Client: The site on my target, a STAS domain-containing protein, mixes greasy methionines and leucines with polar and charged side chains. How does a binder cover the first kind without leaving the second short of partners?

The target is: METDFKTEVMRDGIVEVINFYGTIDAKAEQQMAALGGRVSGPDIRCDFSGTGRINSMGIAFLLRLFKALRDERNIRITIRGLSQMNAMLFKMTGIFLLATPES

My 93-residue starting minibinder is: MSKVMKELKKAANKFKKKGVEVKDLGELFEGESAILLKKKEKSEKEAKKLFKEVKKEIDKVRKKLNMKEPFVKLYVLIDGILFILVADPEPNN

Folding the sequences together gives this model.
């Protein structure tokens, strides 16, 4: 039984927050592709505290999204709520070159 | 290590002599055959050339194993660093 992938976009003052939930794998493709259109910037916070497993397809979708947001729209991305395993995965795959982990 | 992972590592390791860093992501992806290839290049032109060489070698593995789906999931250039993510399209054990 899979944990459903879901996202929420909300505002926390002047910052838009994207909350990620569930498993991020190949099934996330359509929601991930549409996600950029749901934010305006210039600063977004990505909260992964509700996420479970992220596989190779999930990483590919995140890299594509974050690269487009940073490079095409000049949006500043911060990340919070990662597990130790997912934080190591983000570090090794280059996501932290596109987005800054919150301390 | 799966048969797919063994073949992918063999193909990817050919590029270490060209300065490519090759990382096995299998433990982080739990049961998935996944490899990251990484190299800082001088230009986008050189990065694209290297990617084409890598893709050609990885495609040989797919053909050898008679698989339909490509193993290259994404390539991206970030701040002069080429990243190529290679993984089994059917990540099951």

Consultant: We can judge each variant against the running best, initially your starting design. All structures and binding effects here are computed, so only experiments could confirm them. Mutations are always in the binder, and I label target residues as such.

Client: F29 rests on target N55, S56, I59 and L89, and E32 hydrogen-bonds to target S56. I78 meets target L97 and L98, and F83 covers target T93, G94 and L97. Can I order F29H, E32S, I78L and F83Q without worrying about losing binding?

Consultant: No, predicted binding drops sharply. The variant has no reliable placement on the target, so contacts cannot show which mutation is responsible.

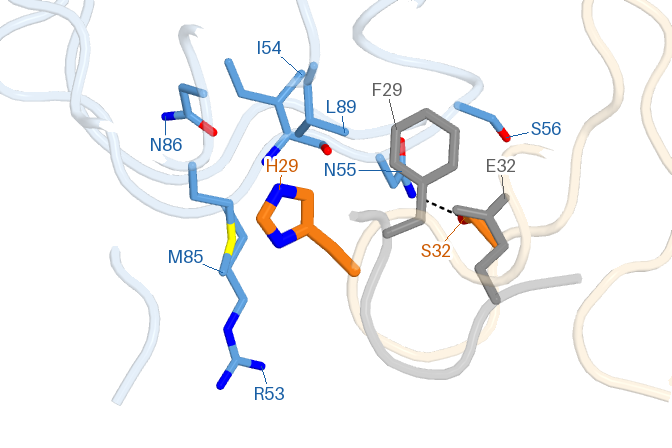
F29H and E32S near target N55, S56 and L89, with old side chains gray, new ones orange and target residues blue. Each close-up shows one of several predicted models, with close polar atoms joined by dashes; only those that persist from model to model count as bonds in the text.

Client: Would you expect E32I, L36G, K73R and F83Y to help? Besides changing E32 and F83 again, they replace L36, which grazes target M92 and T93, and K73, which leans on target M57.

Consultant: No, they should greatly hinder engagement, and no convincing complex is predicted. Glycine might destabilize the second strand, but its effect isn't isolated.

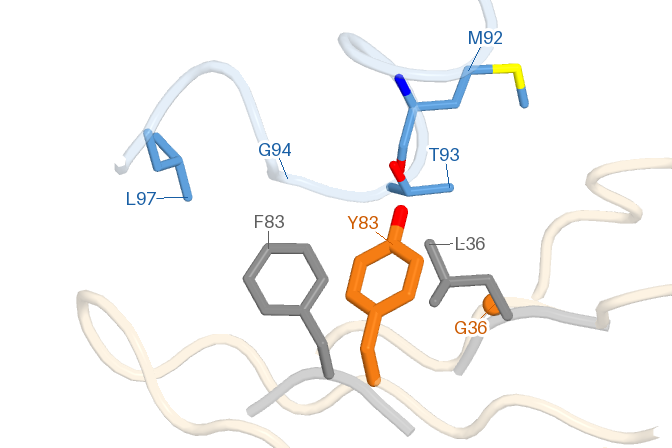
F83Y and L36G, overlaid on the earlier design's pose, near target M92, T93, G94 and L97.

Client: In the fourth strand, I81 skims target L97, and L85 sits against target S56 and I59. Do I81K and L85Y, together with F29N and E32K, improve recognition?

Consultant: No, predicted recognition is far worse. N29 only brushes the target, K32 loses the bonds to target S56, and K81 stays marginal. Y85 reaches target I59, A60 and L63, while binder L74 loses target L63. Lost hydrophobic cover at 29 and crowding by tyrosine may both contribute.

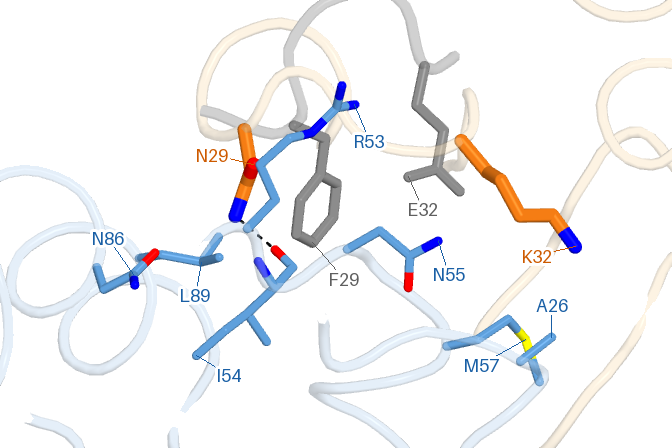
F29N and E32K near target R53, I54, N55 and L89.

Client: K23 touches target M92, L28 lies on target M88, L89 and M92, and D79 forms a salt bridge with target R70. Are K23M, L28Q, E32K and D79S tolerated together?

Consultant: No, much of the predicted affinity is lost, and the binding arrangement becomes uncertain. Removing both a greasy contact and a charge pair is a plausible cause.

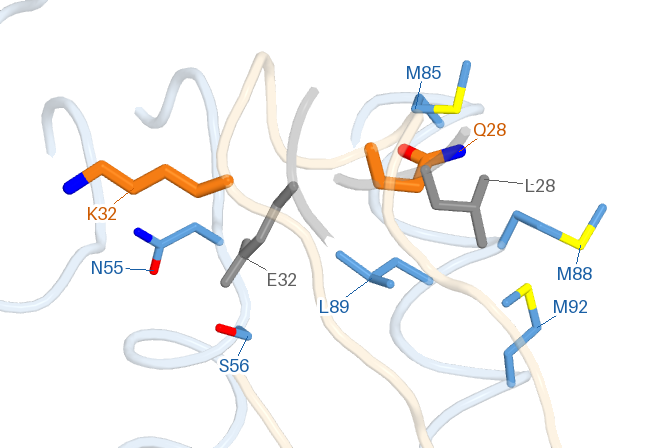
L28Q and E32K near target S56, M88, L89 and M92.

Client: Would E32A with L74R be a step backward? E32 bonds to target S56, and L74, in the third strand, contacts target A60 and L63.

Consultant: Yes, modelled binding worsens greatly. A32 makes no lasting contact, and binder F29 shifts from target N55 and S56 toward the methionines. R74 lands near target R64, which suggests repulsion between positive charges.

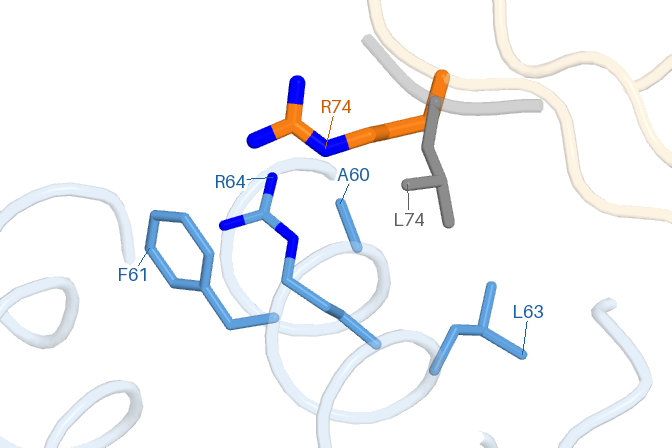
L74R near target A60, L63 and R64.

Client: The backbone of L77 hydrogen-bonds to target K67. Can I safely order L77P with F29E, I78F and L85Y, at the hydrophobic contacts described earlier?

Consultant: No, expected binding falls steeply, with no trustworthy docked structure. Proline may distort the strand, and glutamate may suit the greasy surroundings of position 29 poorly.

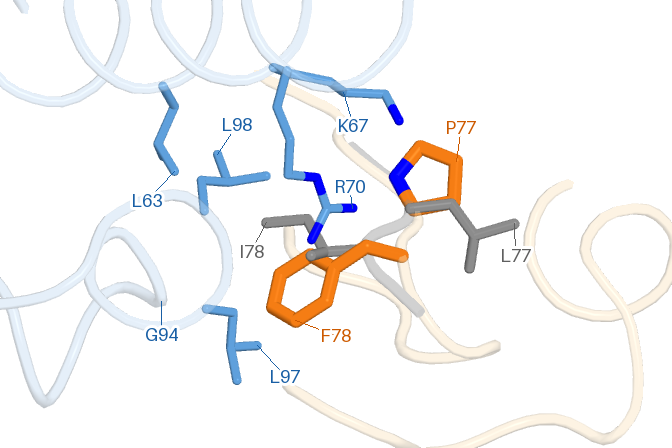
I78F and L77P, overlaid on the earlier design's pose, near target K67, L97 and L98.

Client: Would you expect L74V and V76P to help? L74 touches target A60 and L63, and V76 touches target K67.

Consultant: No, predicted engagement suffers badly. V74 hardly reaches target A60 and R64. P76 meets target L63 and K67, and binder Y75 gains contacts, but L77 loses its backbone bond to target K67. I suspect the strand's geometry is disturbed.

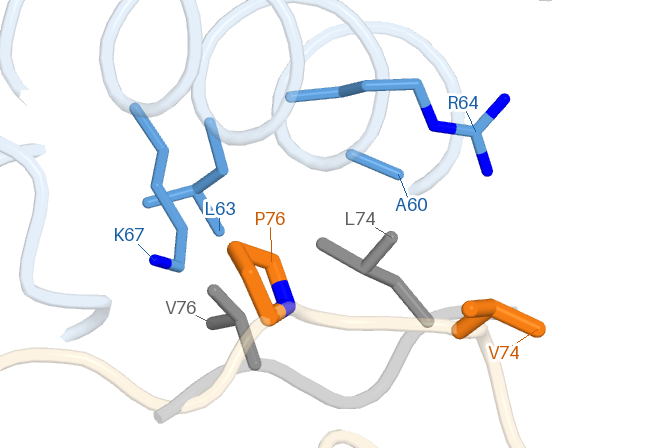
V76P and L74V near target A60, L63, R64 and K67.

Client: Does F29L with V72N improve recognition? F29 spans target N55, S56, I59 and L89, while V72 has no stable contact.

Consultant: Yes, predicted recognition improves, and this becomes the running best. L29 keeps those partners except target I59. N72 takes over target M57 from binder K73, and V76 gains target L63. Leucine seems greasy enough for this spot, though either mutation could supply the gain.

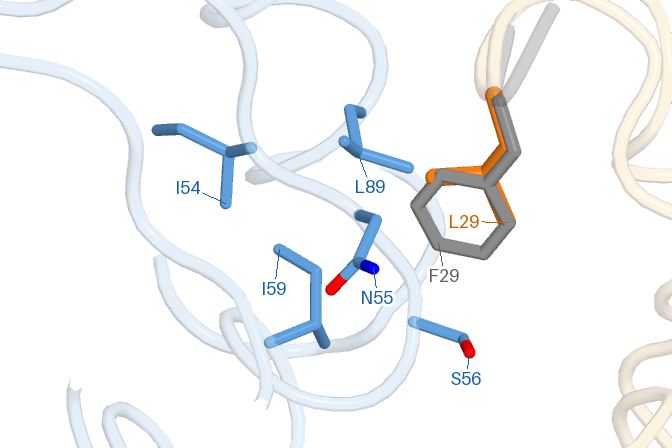
F29L near target N55, S56, I59 and L89.

Client: On that new background, are L36Y and E90A tolerated? L36 lightly touches target M92 and T93, and loop residue E90 has no steady partner.

Consultant: No, computed affinity falls a long way. Y36 presses against target T93 and hydrogen-bonds to its backbone, while A90 stays free. These contacts don't explain the loss, and an added hydrogen bond evidently guarantees nothing.

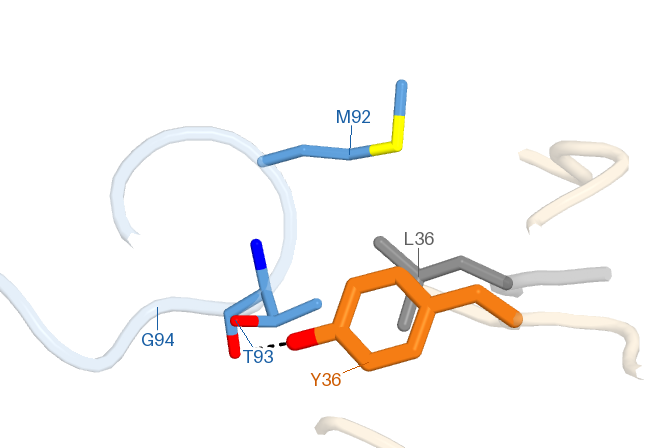
L36Y near target M92, T93 and G94.

Client: N72 now rests on target M57, and L85 on target S56. Would N72R with L85V be a step backward?

Consultant: Yes, predicted binding worsens. R72 retains target M57, but V85 scarcely reaches target S56. Valine may be too short, although the added charge could also matter.

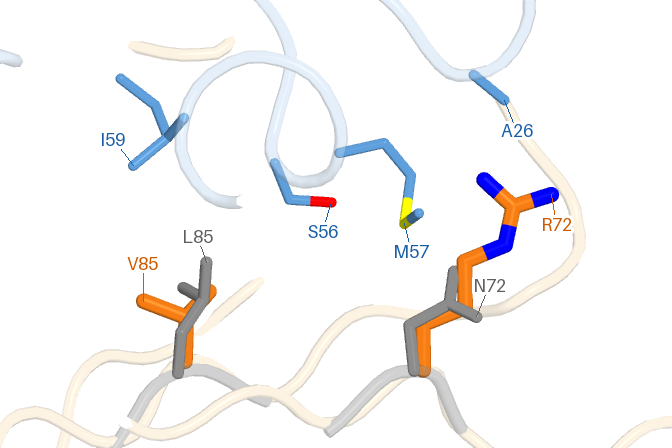
N72R and L85V near target S56, M57 and I59.

Client: L28 nestles among target M85, M88, L89 and M92, and F83 covers target T93, G94 and L97. Can I order L28S with F83Y without losing binding?

Consultant: No, binding is expected to drop. Y83 keeps the same partners, whereas S28 only grazes target M85 and M92. That points toward lost hydrophobic packing at 28, without proving it.

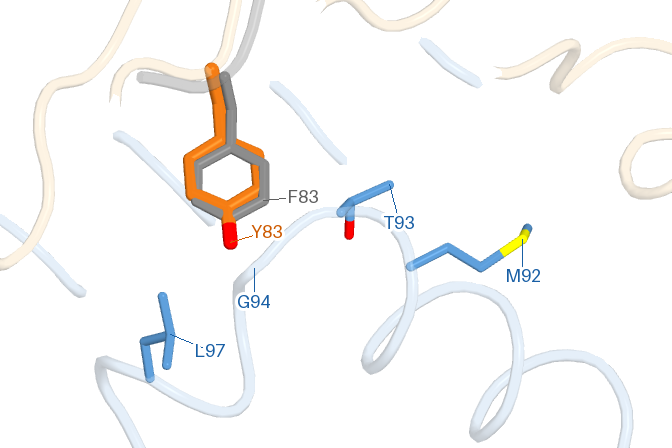
F83Y near target T93, G94 and L97.

Client: Would E27M with F83T help? E27 just brushes target M85, and F83 lies on that same patch around target G94.

Consultant: No, modelled engagement seems about the same, so the running best stays. T83 keeps only a faint touch on target T93. However, L36 settles onto target M92 and T93, and K38 bonds to the backbone of target M92, perhaps compensating.

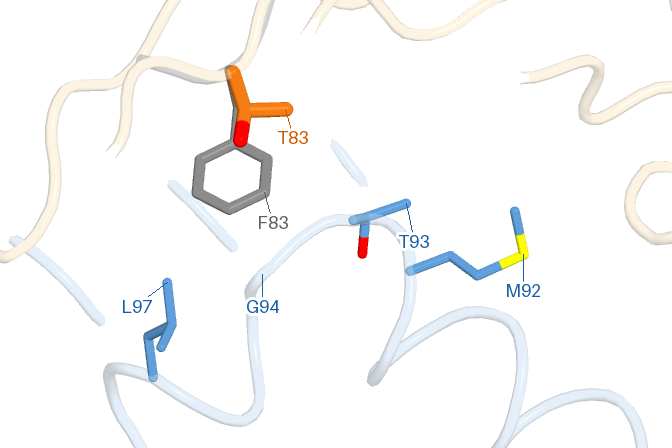
F83T near target M92, T93, G94 and L97.

Client: Do K23Y, K73A, L74H and V76A improve recognition? K23 meets target M92, K73 now lacks a partner, L74 meets target A60, and V76 meets target L63 and K67.

Consultant: Yes, computed recognition improves, and all four join the running best. Y23 keeps target M92 and H74 keeps target A60. Neither alanine makes steady contact, and L28 loses target M92, so the contacts offer no clear reason for the gain.

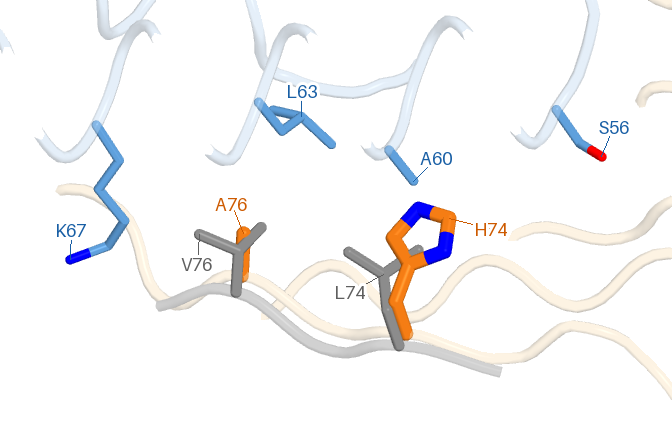
L74H and V76A near target S56, A60, L63 and K67.

Client: N13 and R62, in the binder's first and third helices, have no regular target contact. Are N13D and R62H tolerated?

Consultant: Yes, with predicted affinity about unchanged, probably because both positions remain outside the interface. Neither is carried forward.

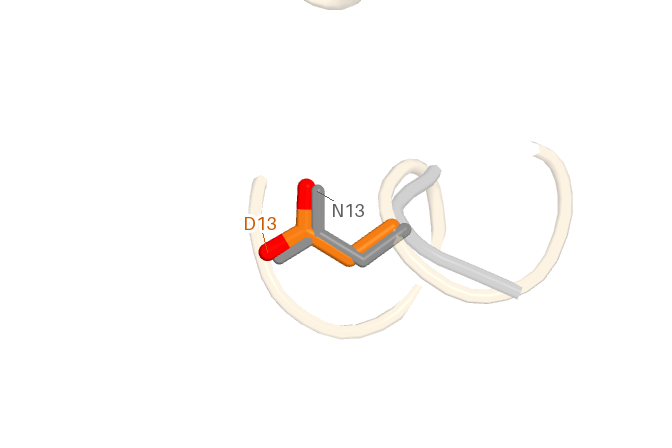
N13D, with no target residue close enough to draw.

Client: Would E32T with L85Q be a step backward? E32 hydrogen-bonds to the side chain and backbone of target S56, and L85 lies against target S56 and I59.

Consultant: No, it is a predicted step forward, and the new running best. T32 lets go, but Q85 bonds to target S56 and touches target T93. H74 now bonds to that serine's side chain and backbone, while L29 loses contact with it. The replacement bonds may explain why E32 is dispensable here, since the earlier variants that removed it lacked H74 and Q85.

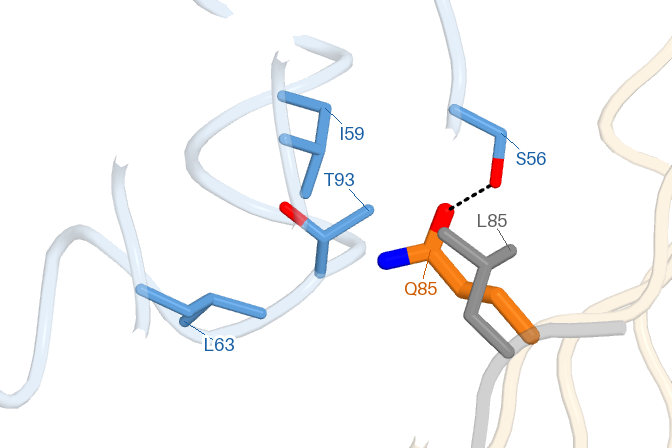
L85Q near target S56, I59, L63 and T93.

Client: I78 sits on target G94, L97 and L98, and I81 skims target L97. Can I order I78M with I81L without losing binding?

Consultant: No, predicted binding drops. M78 adds target L63 and K67, and L81 remains peripheral. Elsewhere, L28 trades target M88 and L89 for target M92, and L29 trades target N55 for target M88. The longer side chain may shift the binder at the second helix's expense.

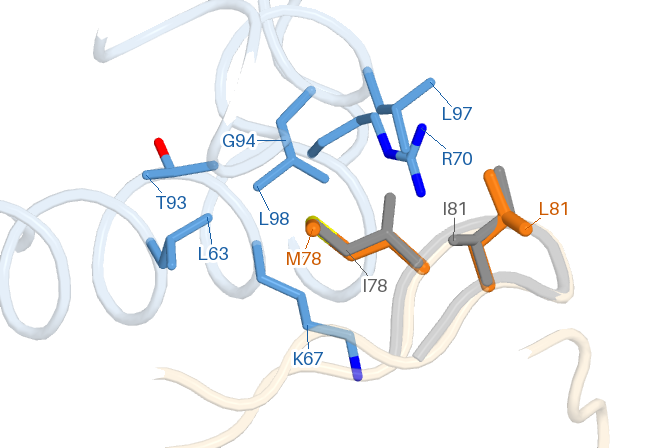
I78M and I81L near target L63, K67, L97 and L98.

Client: Which design comes out best overall?

Consultant: The one carrying K23Y, F29L, E32T, V72N, K73A, L74H, V76A and L85Q. It is predicted to bind far better than the start, with a confidently modelled interface.

Its sequence is: MSKVMKELKKAANKFKKKGVEVYDLGELLEGTSAILLKKKEKSEKEAKKLFKEVKKEIDKVRKKLNMKEPFNAHYALIDGILFIQVADPEPNN

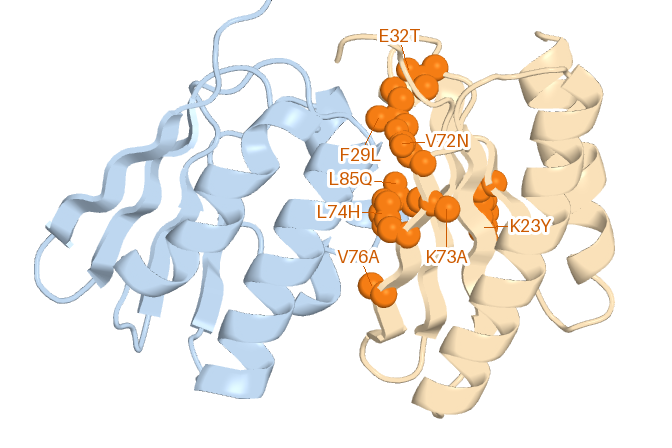
The whole final complex, with the target pale blue, the binder pale orange and side chains that differ from the start as orange spheres.

Client: So what does this target want from a binder?

Consultant: The predictions favor hydrophobic cover over target M88, L89 and M92, supplied by binder Y23, L25, L28, L29 and L36. Binder I78 and F83 cover the patch around target G94 and L97, though the ring at 83 appears replaceable.

They also favor hydrogen-bond partners for target S56, here H74 and Q85, with N72 against target M57. Acidic loop residues complete the interface, D79 pairing with target R70 and E90 with target R53.

They disfavor variants with polar residues at 28 or 29, arginine at 74 beside target R64, proline in the third strand, glycine or tyrosine at 36, or valine or tyrosine at 85. Those mutations all come in combinations, so each warning is tentative. Overall, the favored designs keep the greasy patches covered and the strand backbone intact, and give up a bond to target S56 only when another replaces it.